# Mutating a minibinder against a Pseudomonas DUF1493 protein

The surface covered by this minibinder consisted largely of loops, along with acidic helical stretches, on a DUF1493 family protein from Pseudomonas.

Target sequence: MKLAADLPDNPTLRELVQLLHEEIGLPEHKTVSLKTSINLDLGCNGSDALHLMEVLEEHFGLDLADYDAYRYFQPAGNDPHFKRDAKGRGNKVPLTIGMLYAAINSGQWDTHTLEG

Starting binder: QVVIRKVRPRRPDFDPDLARVVMLLRDADGRPVELYDSPTNIPASEASPERALAAARAFAERNRDEVPSAEVLSVAVPRRN

Computed backbone of the complex, before any changes:
């Protein structure tokens, strides 16, 4: 795992990066940064995304009332067949490590501010 | 470049010995519209970019009337230790 030189060096970011590595796996041969999206760059999705957000909520005490998983992920069930009209299909917004870090620092998910 | 990710193993509705391929589906304008997490018959120990791309091509062929563009983002394998 390679981290960009511009990442803040602090315990909160270290904990976030460790949890990302443990829950969804970070690439060994690519540099990750605050601009790296866990969904569109790294391919985190489905149950992996659900459990990651639960872990972050519990570990950091996040208020996720404004969080809408369908903006970022396809959280549909474990159906092995592609569905023509899957719920939640539509424009996916990148969910970056920087957005996670900002949400942790503020204690809440505020979609407008984080995407802004 | 296809990313191999070692993910925390989860309960019981997936096979811990097999890889999953995560694809990004885009519309005709290139906008990301869906992430699809596809189970495969690829052993986790044999996961590779080449096998992931082959699985994605088979997926696209099976669904070619519906899938305008599919890009492999990653291969998820269960973390063992």

The binder's first strand ran along target E23–P27, its other strands met target L40–N45, and several hydrophobic side chains gathered around target F82. All structures and changes in binding here were predicted, not measured. Each variant was compared with the parent sequence, meaning the best design up to that point, and mutations always refer to the binder.

## 1. E34L+L35F

Following E34L+L35F, the complex showed severely impaired predicted binding. In the binder's third strand, E34 had rested against target Q74 and R89, while L35 touched target N45 and hydrogen-bonded to it through the backbone. No reliable pose emerged. Lost charge or added bulk could have been responsible, and the parent was kept.

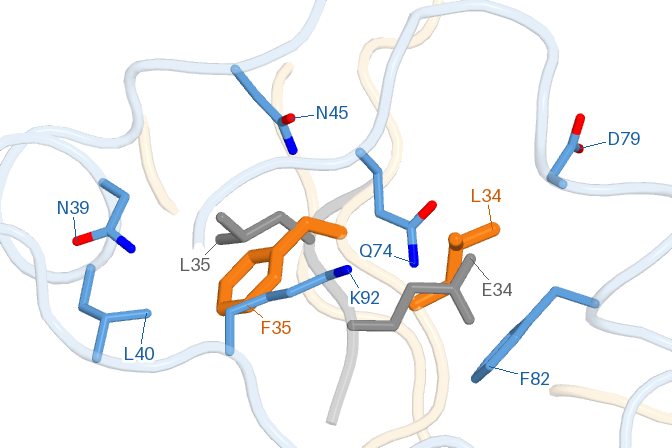
E34L+L35F near target N45 and Q74, with old side chains in gray, new ones in orange and target residues in blue. In every panel, a dashed line is a polar contact in that particular model; some don't hold up in repeat predictions, and the text doesn't count them.

## 2. V22I+E34D

Our model suggested that V22I+E34D enhanced recognition of the target. I22, in the second strand, kept valine's contact with target G43. The shorter D34 still touched target Q74 and R89 and now formed a salt bridge with R89, while binder N63 gained contacts with target H81 and F82. The bridge plausibly helped, although neither mutation was tested alone. Both were carried forward.

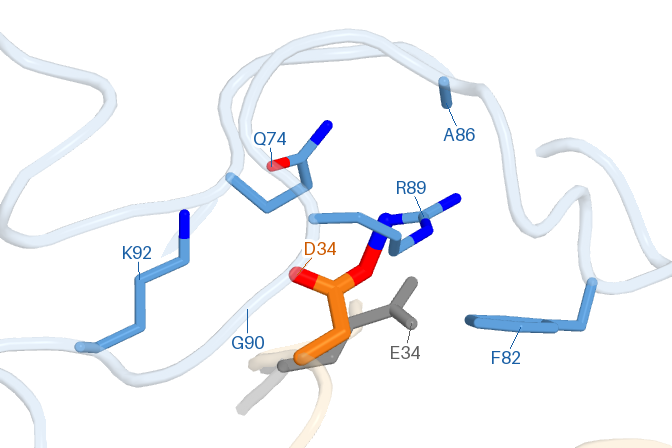
E34D beside target Q74, R89 and G90.

## 3. P39D+N63L

As for P39D+N63L, the binder ended up binding far worse in the prediction. P39, in the third strand, had touched target N78, and helical N63 had hydrogen-bonded to the backbone of target F82. Leucine's side chain cannot make that bond, but without a dependable pose the cause remained uncertain.

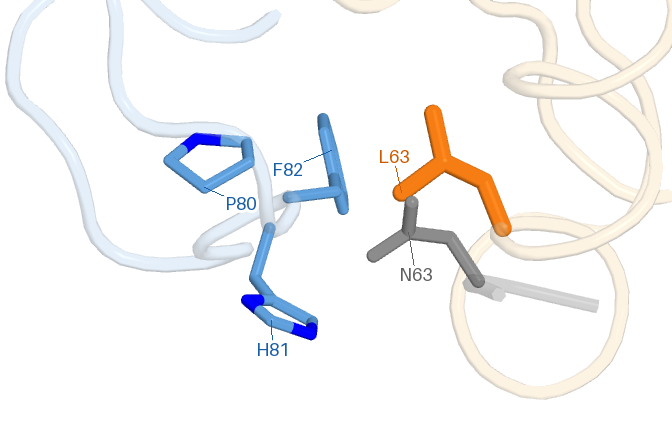
N63L near target P80, H81 and F82, with the variant laid onto the earlier pose.

## 4. E66L

With E66L installed, the design was predicted to be a greatly inferior binder. Leucine preserved this loop position's contact with target F82 but lost the salt bridge to target R84. The pose shifted, and binder R5 and K6 lost hydrogen bonds to the target backbone. This single mutation suggested that hydrophobic contact could not replace the charge pair.

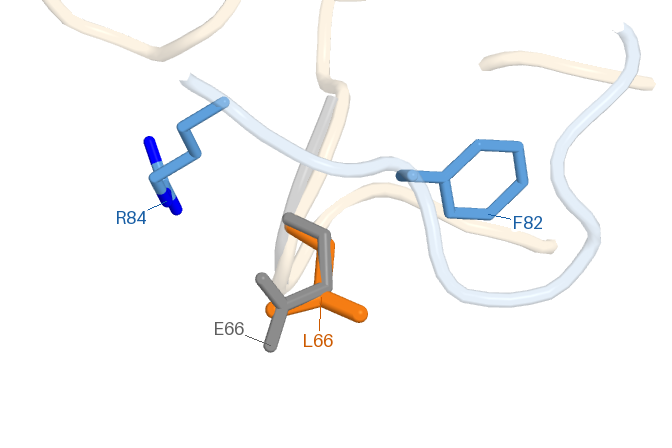
E66L near target F82 and R84, with the old binder laid onto the new pose.

## 5. I22R+D37M

Following I22R+D37M, the target was expected to be bound far worse than by the parent. I22 had sat against target G43, and third-strand D37 had hydrogen-bonded to target N45. The model could not place the variant convincingly. Arginine may have been too large, or methionine a poor replacement for a polar partner.

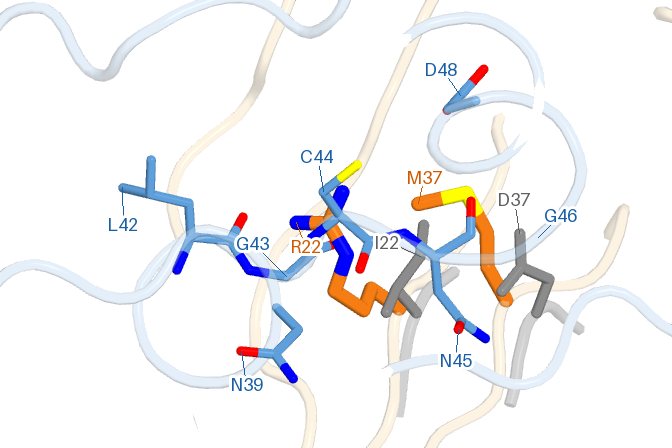
I22R+D37M around target G43, N45 and D48, with the variant laid onto the earlier pose.

## 6. E66R+S74E

For E66R+S74E, the prediction was much looser binding, with no trustworthy pose. E66R put a positive charge where an acid had paired with target R84. S74E replaced a small fourth-strand residue that had hydrogen-bonded to the backbone of target G43. Either repulsion or crowding could explain the result.

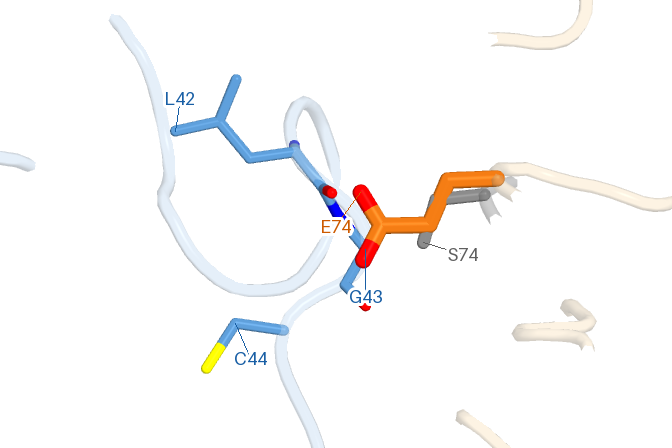
S74E beside target L42, G43 and C44, with the variant laid onto the earlier pose.

## 7. D34W+L35Q

Following D34W+L35Q, computed binding was badly impaired. Tryptophan removed the acid that paired with target R89, and glutamine made a polar position of the leucine that had nestled against target N39, L40 and N45. Both were plausible costs, but the pose was too uncertain to confirm either.

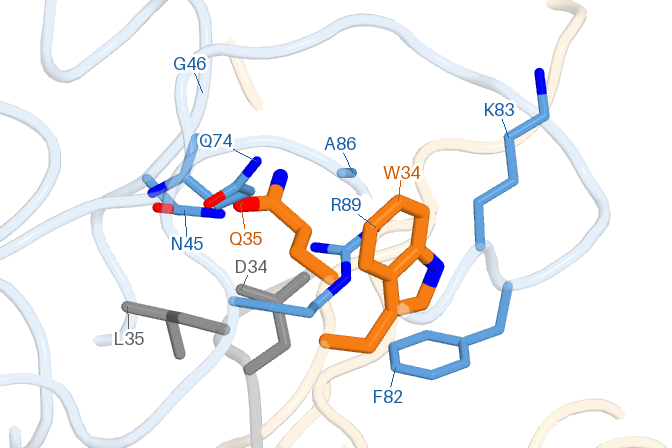
D34W+L35Q near target N45, Q74 and R89, with the variant laid onto the earlier pose.

## 8. L35P+N63A

Our model suggested that L35P+N63A greatly hindered recognition, and it settled on no clear pose. Proline lacks a backbone NH and distorts strands, which may have disturbed L35's backbone bond to target N45. Alanine, like leucine earlier, could not reproduce N63's side-chain hydrogen bonding near target F82.

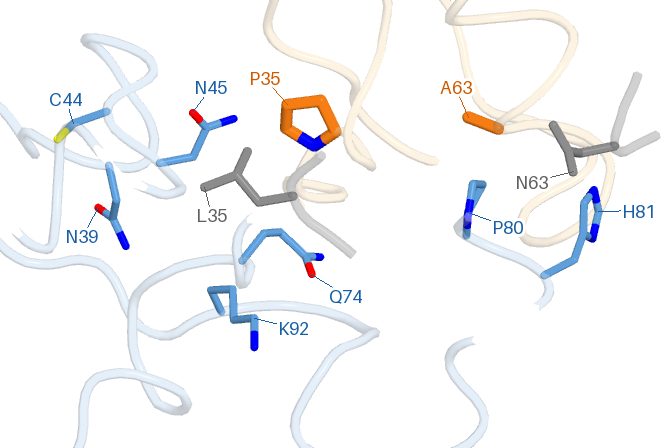
L35P+N63A near target N45, P80 and H81.

## 9. R8H+D34Q

As for R8H+D34Q, modelled binding ended up far worse, without a reliable pose. R8, in the loop after the first strand, had formed salt bridges with target E22 and E23. Histidine is mostly neutral and glutamine is uncharged, so the variant probably gave up both those bridges and the one to target R89.

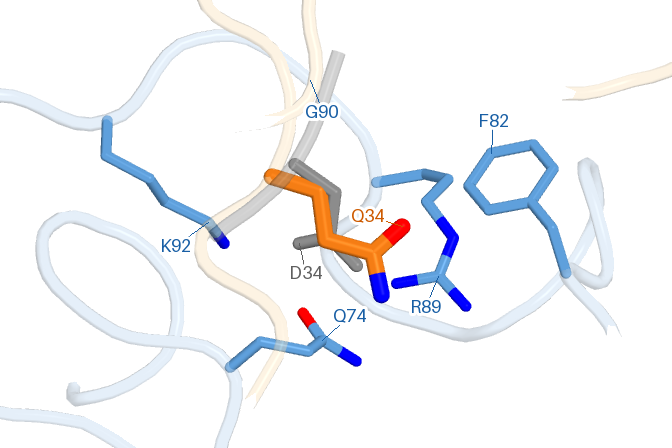
D34Q near target Q74, R89 and G90, with the variant laid onto the earlier pose.

## 10. R5E+L35Y

With R5E+L35Y installed, the design was a far inferior binder by prediction, and its placement was unresolved. First-strand R5 had hydrogen-bonded to the backbone of target I24, L42 and G43, and glutamate cannot donate such bonds. Tyrosine added bulk beside target N45. Every L35 substitution had fared badly, though always alongside another mutation.

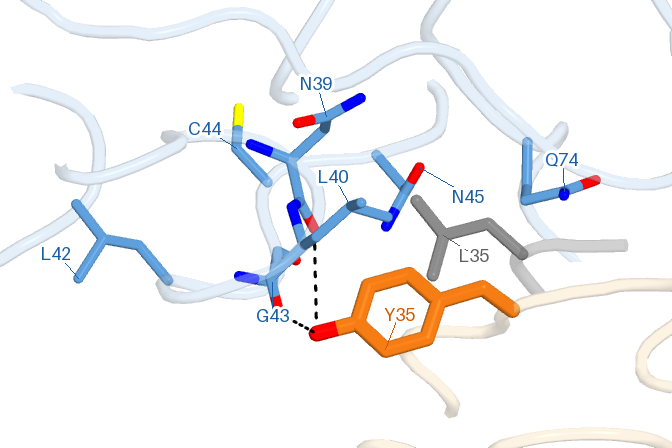
L35Y among target N39, L40 and N45.

## 11. I22L+P32T

Following I22L+P32T, the target was predicted to be bound worse than by the parent. L22 only grazed target G43 and N45, while loop position 32 traded a faint contact with target N91 for faint ones with Q74 and R89. The pose shifted, and new bonds from binder R10 apparently did not offset those lost by R5 and K6.

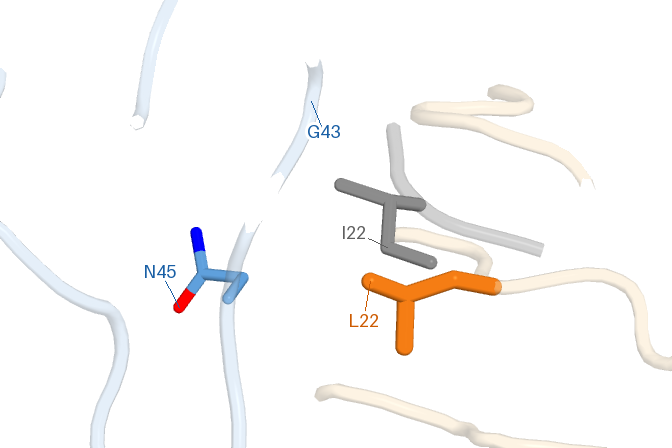
I22L beside target G43 and N45.

## 12. I22L

For I22L alone, the model indicated much looser binding and gave no dependable pose. Leucine matches isoleucine in size but branches farther from the backbone. Beta-branched valine and isoleucine favor strands and may have fitted better against target G43. P32T had apparently softened the loss in the previous variant.

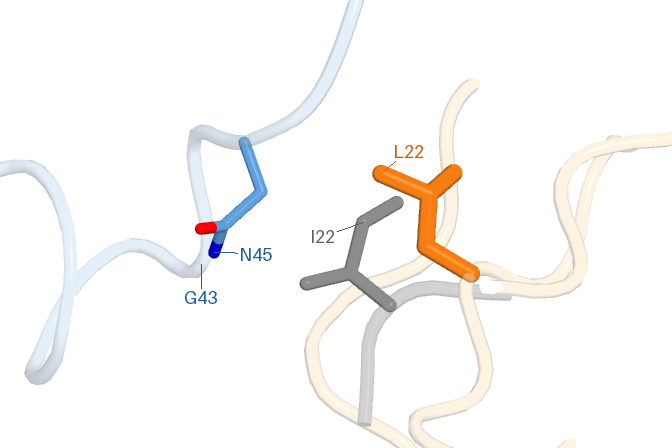
I22L next to target G43 and N45.

## 13. V33T+D37E

Following V33T+D37E, the complex showed improved predicted binding. In the third strand, position 33 moved its backbone hydrogen bonding from target G90 to N91 and K92, while the longer E37 kept the bond to target N45. Binder D34 gained a bond to target G90, and Y36 packed against target F82. A better-seated strand may explain the gain, which belonged to the pair. Both mutations joined the parent sequence.

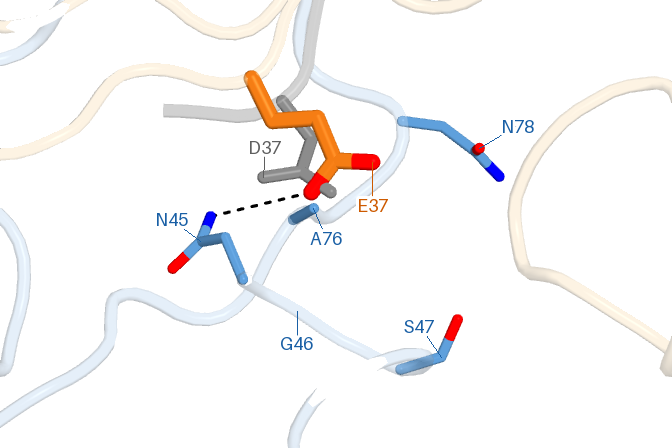
D37E near target N45, G46 and S47.

## 14. F14L+R20K

Our model suggested that F14L+R20K left recognition about the same. Loop position 14 had no persistent target contact before or after. Second-strand K20 kept the salt bridge to target D48 and added a hydrogen bond to S47. In a shifted pose, binder R11 also paired with target D48 while R5 lost backbone bonds, so gains and losses may have cancelled. The parent was retained.

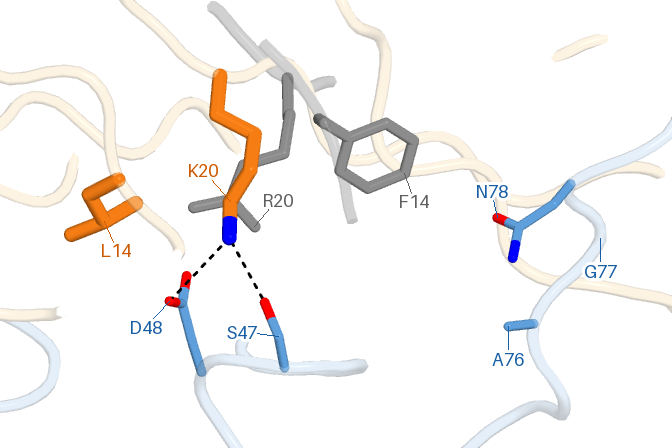
F14L+R20K with target S47, D48 and N78.

## 15. E66R+A76Q

As for E66R+A76Q, the binder ended up with far worse predicted binding. R66 hydrogen-bonded to the backbone of target H81 and F82, and fourth-strand Q76 reached target D48, which alanine had hardly touched. However, the salt bridge to target R84 vanished, as did binder R8's bridge to target E23. Together with the other position 66 variants, this pointed to a need for an acid there.

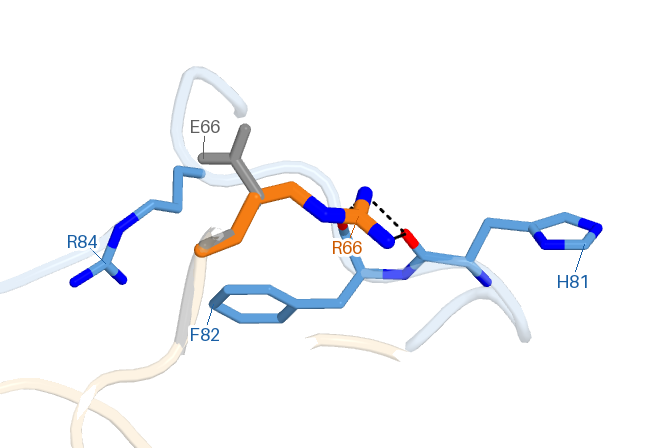
E66R near target H81, F82 and R84.

## 16. R8K

With R8K installed, the design was predicted to be a superior binder, and the mutation was kept. Lysine retained the packing and salt bridge with target E23 but lost the backbone hydrogen bond to it. The positive charge still suited this acidic patch, though the contacts did not explain the improvement.

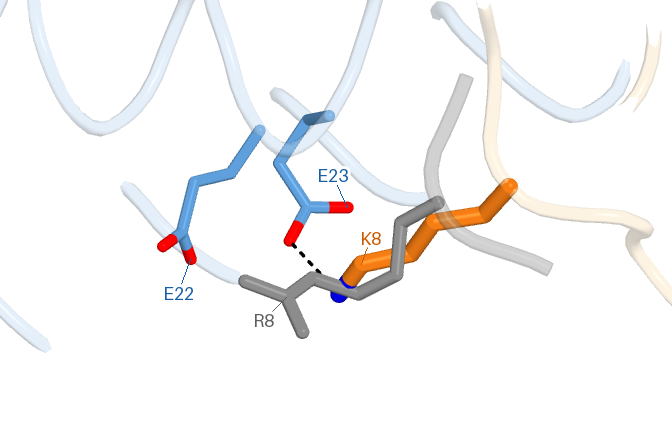
R8K beside target E22 and E23.

## What the target wants from a binder

The best design carried R8K+V22I+V33T+E34D+D37E. It had a confidently modelled interface and far better predicted binding than the start.

Final binder: QVVIRKVKPRRPDFDPDLARVIMLLRDADGRPTDLYESPTNIPASEASPERALAAARAFAERNRDEVPSAEVLSVAVPRRN

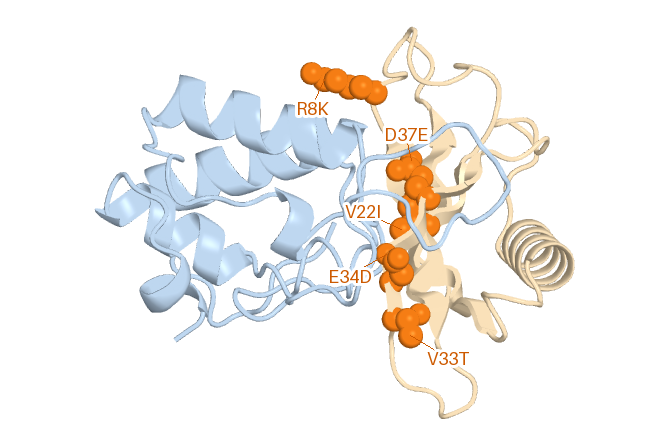
The whole final complex, with the target pale blue, the binder pale orange and side chains that differ from the start as orange spheres.

The predictions favored matching charges on both sides of the site. Binder R5, K8, R10 and R20 addressed target E23 and D48, while binder D34 and E66 paired with target R89 and R84. The evidence for an acid was strongest at position 66.

In between, the predictions favored a beta-branched residue at binder position 22 against target G43, with leucine at 35 and an acid at 37 against target N45. Binder R5 and S74 supplied hydrogen bonds to the target backbone around G43, and T33 bonded backbone to backbone with target N91. Binder L25, Y36, F59 and V67 surrounded target F82, with polar N63 bonding to H81 nearby, although those four hydrophobic positions were never varied.

The changes to avoid, by these predictions, were leucine at position 22 and loss of the acid at 66. Replacing R5, L35, N63 or S74, or removing the charge at 8, 34 or 37, also looked risky, though that evidence came only from paired mutations. Every predicted gain came from modest substitutions that preserved charge and roughly preserved size.